User: A methionine sits on one of this target's strands, in the middle of the binding site. How does a minibinder fit around it?

Target, a DUF3052 domain-containing protein from Bacteroidota: MSEKSIAQRLFIKPGYRVALIGAPDNFIDQIGDLPEKVIITRSVGKTTNIVQAFVENKEKLIDFLDNLFKENKELIIWIAYPKGTSKIKTSINRDSISKIALENYGMKSVAMISIDEKWASIRFKFI

Starting binder: DEEEELRKAKGYKAEMKELVKNGKEKEADAVQQRMMKVLHDSDSKEVWKIMEEVNVIYQEFIQ

Predicted starting complex, target first:
Amino acid sequence: MSEKSIAQRLFIKPGYRVALIGAPDNFIDQIGDLPEKVIITRSVGKTTNIVQAFVENKEKLIDFLDNLFKENKELIIWIAYPKGTSKIKTSINRDSISKIALENYGMKSVAMISIDEKWASIRFKFI
Amino acid sequence: DEEEELRKAKGYKAEMKELVKNGKEKEADAVQQRMMKVLHDSDSKEVWKIMEEVNVIYQEFIQ
């Protein structure tokens, strides 16, 4: 049996609307096979089930968090950031993202996955 | 080093299983937070695999 796909590890289910924000060009290929009737969008809407954002720096993190729909309490929120071993120069990491999300946006980190050698992703829930 | 990180990851998994079995939500949350803080920079695929297993145990518990 194959290892779990990125889609499975992100909790993407049949019929889900999945927003990808700032994703690398190859990310859709990395996700693997999508469940039936999944719709990929490039912005978060009222019916979005999951958002996977990619932020390379604090400016992109703040921009994403400022524009996130707080009214959708059922939204599954994933924020990907460059691992410390990536070639991307950045001032953010797991600790700084988690601190900003909690203190300024009321969001608690609850899980992490490794997407690849370059990106890790943190799941957040509103408190 | 990777051996030390694997020992920690396996320890977190064992601790999480016990806490969830006993309904210790605050303690389970504390273990989850500590694991993520300690192991997030690992370059080991096996460490990440264990950490993701712990994530599933914890997420199913707190639903």

Expert: That is target M112, which binder M36, H40, W48 and N55 all contact. The binder's second and third helices cover the strand from S109 to S114, with salt bridges around it. All structures here are computed, and each change in binding reflects a prediction model's rating of the interface, with nothing measured.

User: Take D to Y at position 29, M to R at position 36 and E to I at position 52. Binder D29 and E52 pair with target K108 and R9, and M36 lies along the strand.

Expert: Predicted binding is greatly reduced, and no reliable pose emerges. Removing two salt bridges while putting a charge against the strand probably costs too much.

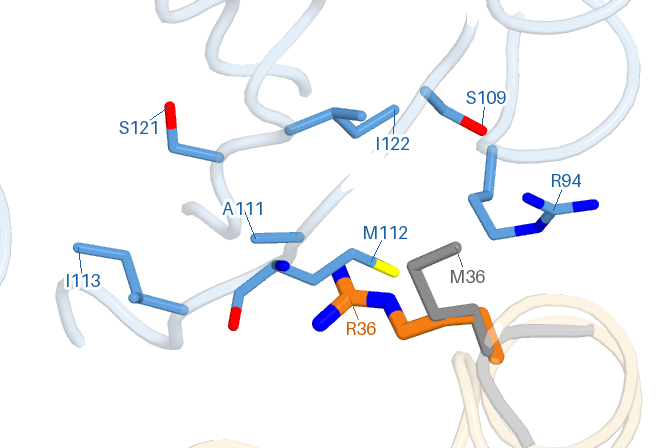
M to R at position 36, overlaid on the earlier pose near target S109, A111 and M112, with the old side chain gray, the new orange and target residues blue. Here and below, any dashes link polar atoms that lie close in one sampled model; the description keeps to bonds found in a majority of the models.

User: Back on the starting binder, what about M to L at position 36 and Q to W at position 59? Q59 hydrogen-bonds to target R123 and the V110 backbone.

Expert: This variant is far inferior by the score, and its placement is uncertain. Branched leucine may fit the strand poorly, or tryptophan may be too bulky.

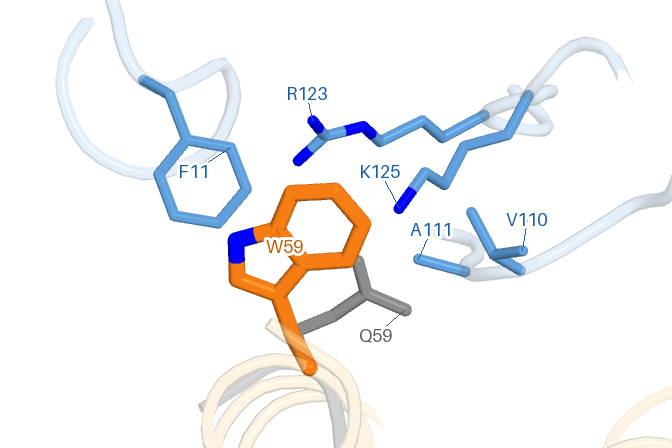
Q to W at position 59, near target F11, V110 and R123.

User: Consider D to S at position 29, Q to R at position 33 and K to W at position 37. The old residues contact target K108, the S109 backbone and D95, respectively.

Expert: The set is predicted to be very harmful. There is no dependable pose, but both salt-bridging side chains are gone, and the arginine could repel target K108.

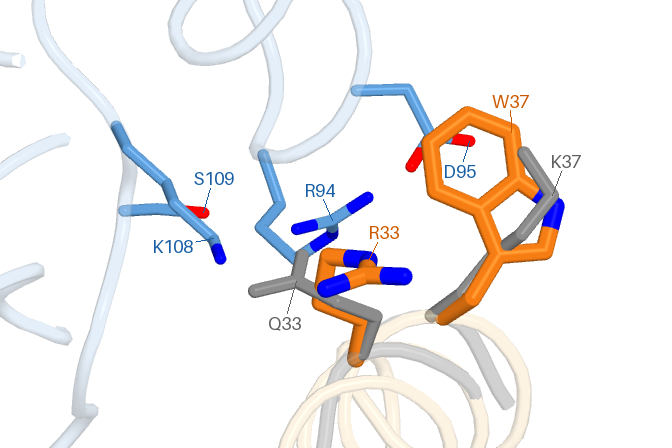
K to W at position 37 and Q to R at position 33, overlaid on the earlier pose near target D95, K108 and S109.

User: And Q to M at position 32 with E to P at position 60? Q32 hydrogen-bonds to the target's V110 backbone, while E60 has no lasting contact.

Expert: Predicted binding is greatly improved, making this the best design so far. M32 rests against target V110 and A111, binder I62 reaches target R123, and P60 stays off the interface. Covering nonpolar side chains may be worth more than the hydrogen bond, though proline could contribute by reshaping the helix.

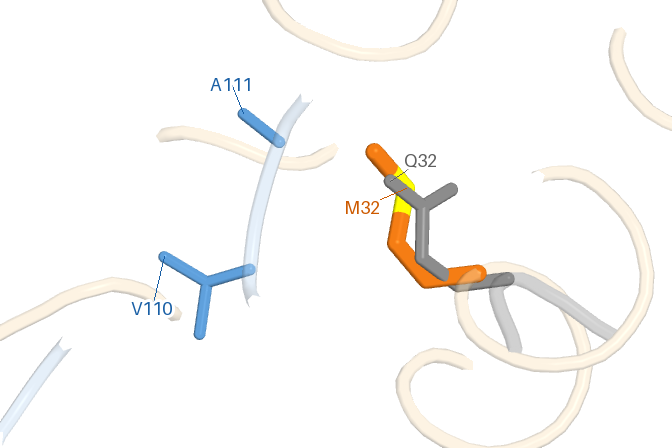
Q to M at position 32, beside target V110 and A111.

User: On that design, try K to A at position 49, V to A at position 56 and Q to L at position 59. K49 makes no regular contact, V56 grazes target K4 and F11, and Q59 meets F11 and R123.

Expert: The variant is superior by the score, and all three swaps carry forward. L59 nestles among target F11, V110, A111 and R123, while the alanines add no contacts. Binder Y58 gains target V110 as I62 leaves R123. Leucine plausibly suits this largely nonpolar patch.

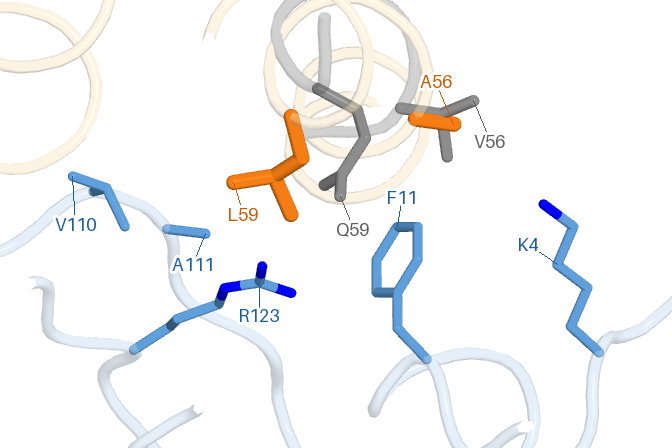
Q to L at position 59 and V to A at position 56, near target K4, F11, V110 and R123.

User: Next come Q to Y at position 33, H to Y at position 40 and N to M at position 55. Q33 and N55 bond to the target's backbone, and H40 leans on target R94 and M112.

Expert: Predicted binding is sharply reduced, with no trustworthy pose. Losing two amides that hydrogen-bond to the strand is a likely cause.

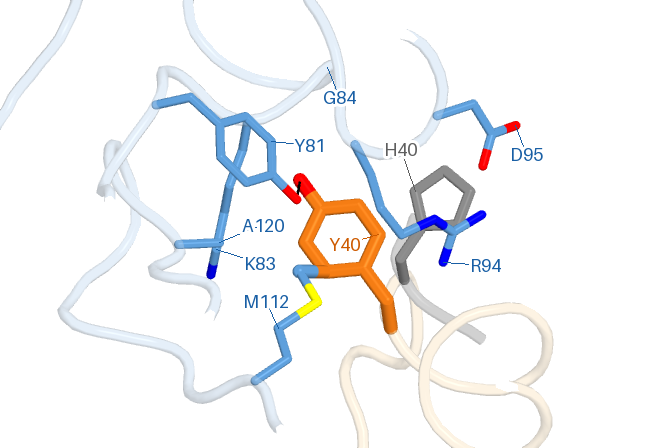
H to Y at position 40, near target Y81, R94 and M112.

User: How about K to R at position 37 and L to M at position 59? K37 pairs with target D95 close to R94, and L59 fills the patch beside F11.

Expert: Though conservative, the pair is predicted to be very harmful. R37 loses the salt bridge and only brushes target R94, and M59 loses V110. Matching charge or greasiness is apparently insufficient without the matching shape.

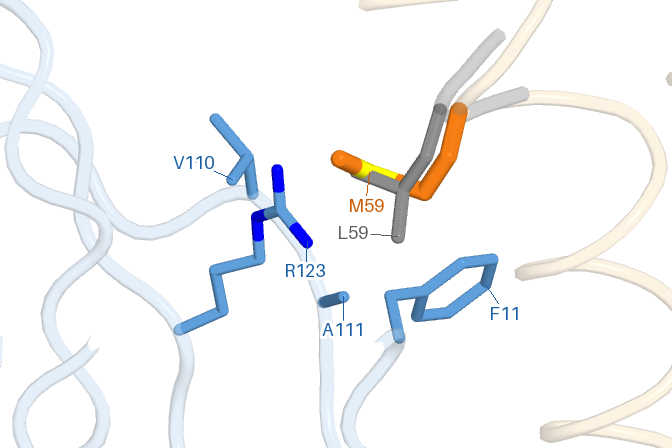
L to M at position 59, among target F11, V110, A111 and R123.

User: What of D to S at position 41 and W to V at position 48? D41 skims target G84 and T85, while W48 contacts K83, M112, I113, S114 and A120.

Expert: By the score this is far inferior, and the binder has no convincing placement. Valine probably cannot cover the surface that tryptophan's broad ring does.

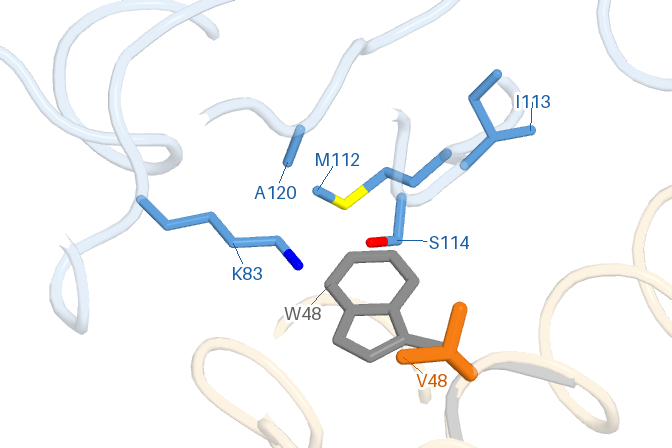
W to V at position 48, overlaid on the earlier pose near target K83, M112 and A120.

User: Suppose we combine M to F at position 36, K to Q at position 37 and E to Q at position 52. M36 covers the strand, and the others pair with target D95 and R9.

Expert: Predicted binding is much reduced. The pose moves, F36 trades target S109 for R94, and binder W48 loses target A120. Q52 still touches R9, but neither glutamine can form a salt bridge, which may loosen the fit.

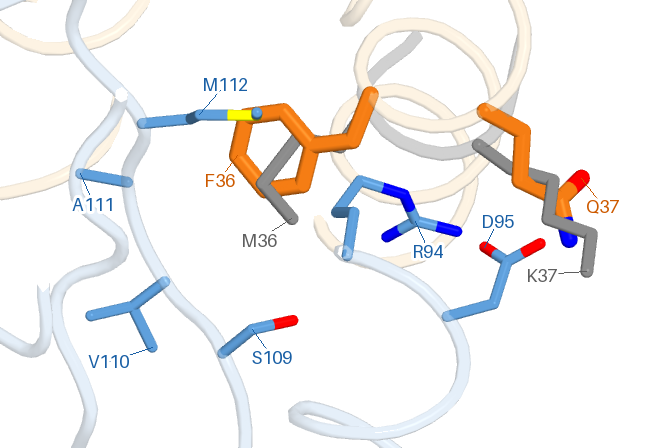
M to F at position 36 and K to Q at position 37, near target R94, D95 and M112.

User: Now M to Q at position 32, K to G at position 37 and L to M at position 59? M32 and L59 share target V110 and A111, and K37 pairs with D95.

Expert: These are predicted to be strongly harmful. Q32 regains its backbone bond, but G37 loses target D95, M59 keeps only F11 and R123, and binder Y58 leaves V110. Thinner nonpolar packing probably compounds the missing salt bridge.

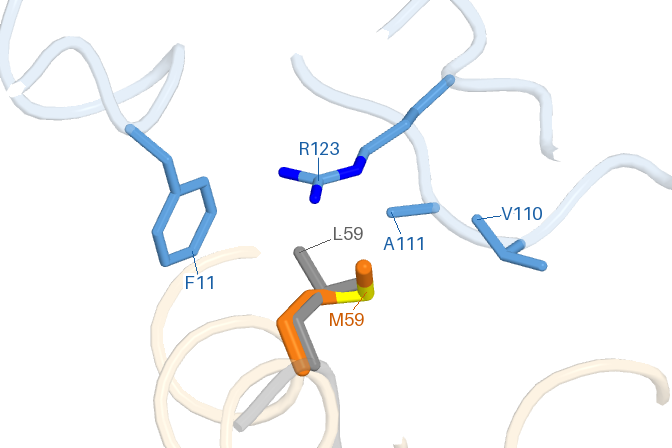
L to M at position 59, near target F11, V110 and R123.

User: What if K37 stays, with M to F at position 36 and L to M at position 59? Both old residues touch target V110 and A111.

Expert: The result is far inferior by the score, without a credible pose. Both replacements are hydrophobic, so shape is the likelier problem.

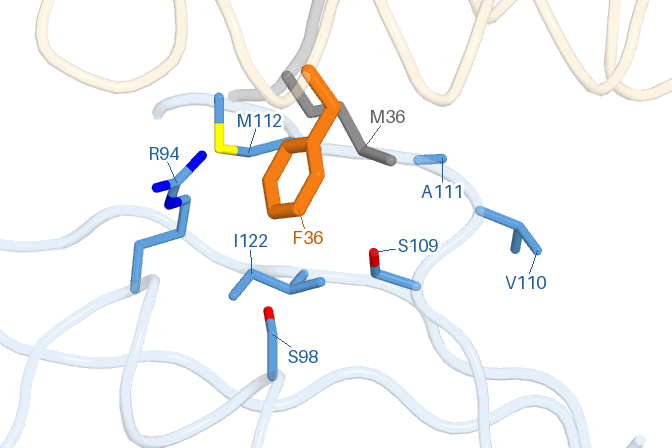
M to F at position 36, near target R94, A111 and M112.

User: Then E to I at position 2, A to V at position 56 and L to Q at position 59? E2 is off the interface, A56 grazes target K4 and F11, and L59 sits between F11 and V110.

Expert: Predicted binding is reduced. I2 makes no steady contact, and V56 just brushes target K4. Q59 touches F11 and bonds to R123 but misses V110 and A111, and binder Y58 loses V110. This partial reversal supports leucine's value without isolating it.

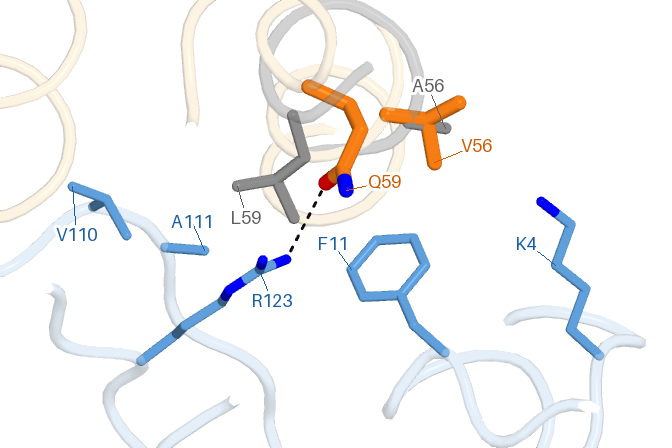
L to Q at position 59 and A to V at position 56, near target K4, F11 and R123.

User: Take H to M at position 40, D to Y at position 41 and L to K at position 59. H40 meets target R94 and M112, D41 skims the G84 loop, and L59 covers the nonpolar patch.

Expert: That combination is predicted to be very harmful. The binder shifts, with M40 and Y41 meeting target Y81 and K59 losing steady contact. Lysine likely suits neither the nonpolar patch nor the positive R123.

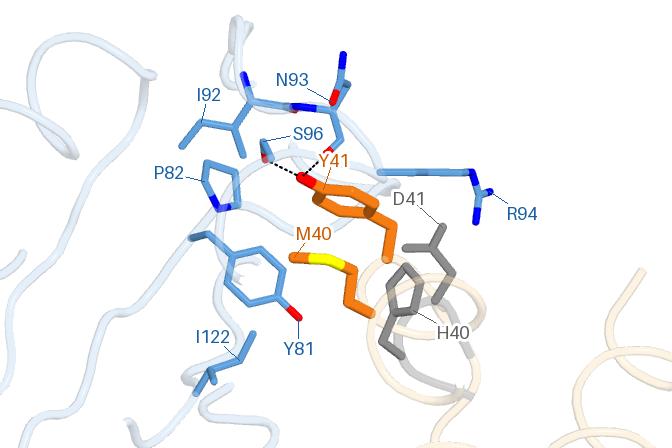
H to M at position 40 and D to Y at position 41, near target Y81, N93 and R94.

User: And H to Y at position 40, D to Q at position 41 and E to Q at position 52? H40 and D41 contact the target as before, and E52 holds target R9, I113 and S114.

Expert: Predicted binding is heavily reduced, and the pose is unresolved. Tyrosine may crowd the site, and removing two acids may weaken attraction to this positively charged face.

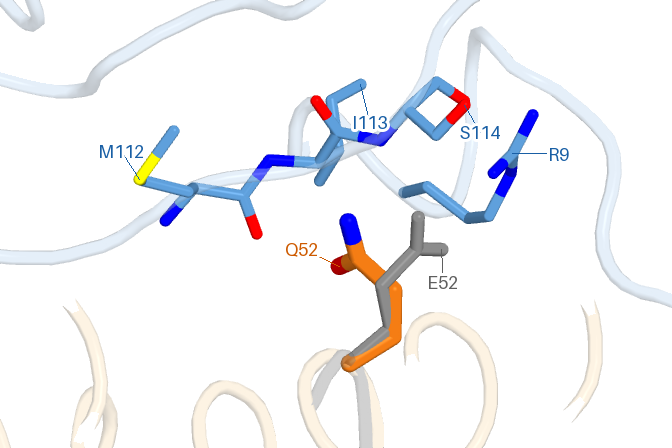
E to Q at position 52, overlaid on the earlier pose near target R9, I113 and S114.

User: How about Q to I at position 33, D to N at position 43 and Y to L at position 58? Q33 bonds to the target's S109 backbone, D43 grazes T85, and Y58 rests on V110.

Expert: It is far inferior by the score. I33 loses contact, L58 scarcely reaches target V110, and N43 still grazes T85. Binder M36, K37 and W48 each lose a contact too, suggesting a wider loosening.

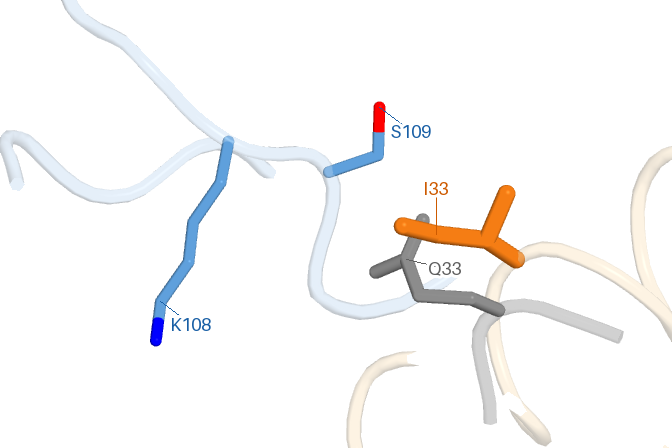
Q to I at position 33, near target K108 and S109.

User: Consider M to F at position 36 with E to V at position 52. M36 spans target S109 to M112, and E52 pairs with R9.

Expert: The swaps are predicted to be very harmful, leaving no reliable pose. Valine can neither pair with target R9 nor bond to S114 through its side chain, and the rigid ring may fit poorly.

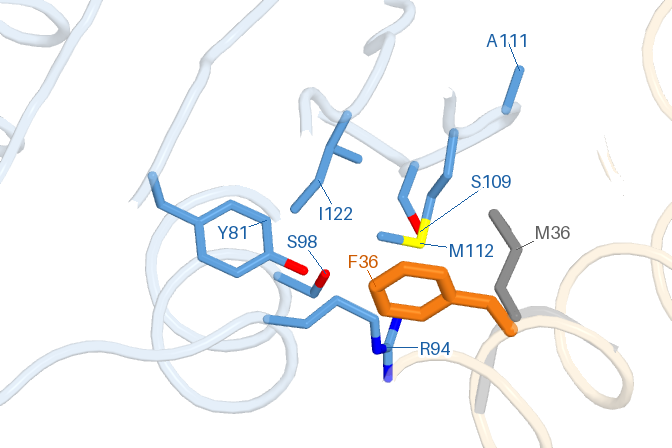
M to F at position 36, overlaid on the earlier pose near target R94, S109 and M112.

User: What about G to A at position 11, K to P at position 45 and E to W at position 53? None of the old residues steadily touches the target.

Expert: Predicted binding is improved, so this becomes the best design so far. The new residues stay off the target too, so contacts do not explain the gain. Alanine may steady the first helix, and proline the start of the third.

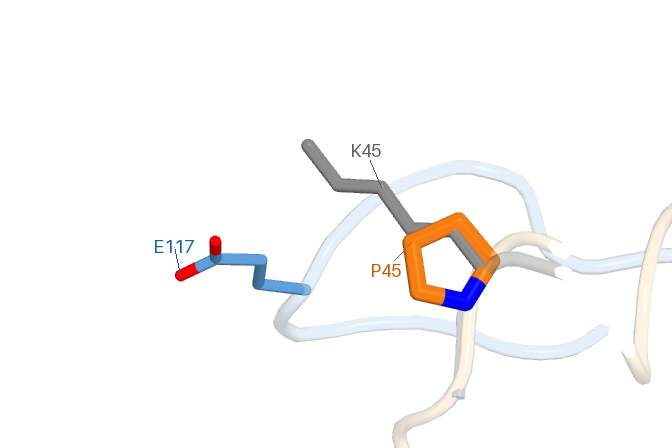
K to P at position 45, shown with target E117.

User: From there, try H to W at position 40, E to I at position 52 and L to T at position 59. The old residues contact target M112, R9 and F11, respectively.

Expert: This is far inferior by the score, with no dependable placement. Added bulk, a missing salt bridge and a smaller, more polar side chain could each contribute.

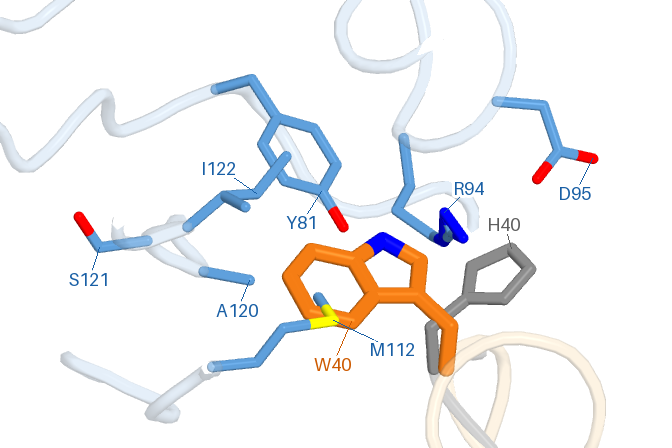
H to W at position 40, overlaid on the earlier pose near target Y81, R94 and M112.

User: Which design comes out best overall?

Expert: The one carrying A11, M32, P45, A49, W53, A56, L59 and P60. It is far superior to the start by the score, with a confidently predicted interface.

Its sequence: DEEEELRKAKAYKAEMKELVKNGKEKEADAVMQRMMKVLHDSDSPEVWAIMEWVNAIYLPFIQ

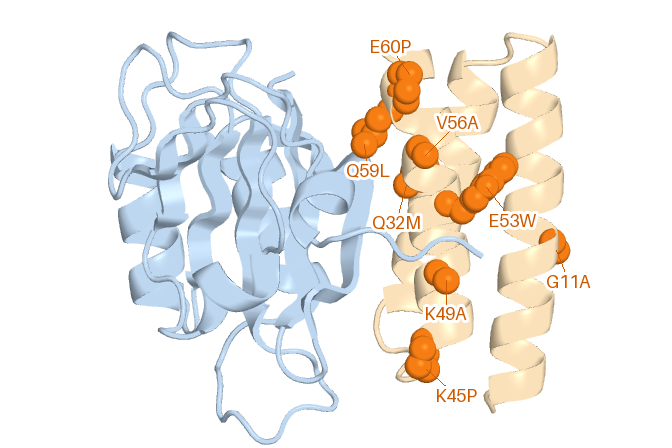
The final complex, with the target pale blue, the binder pale orange and changed side chains as orange spheres.

User: So what does this target want?

Expert: The predictions favor nonpolar cover over target F11, V110 and A111, supplied by binder M32, L59, Y58 and I62. Around target M112, they favor a flexible methionine at 36, a compact histidine at 40 and a broad tryptophan at 48.

They also favor keeping the binder's amides, Q33 and N55, for the strand's backbone, and its acids, D29 and E52, for target K108 and R9. Every variant replacing binder K37 fares poorly, although its salt bridge is absent from the final model.

Since swaps always come in groups, individual preferences remain inferences. With that caution, the predictions argue against larger rings at 36 or 40, a small residue at 48, losing the acid at 52, and a polar, charged or oversized residue at 59, where even methionine appears to fit less well than leucine.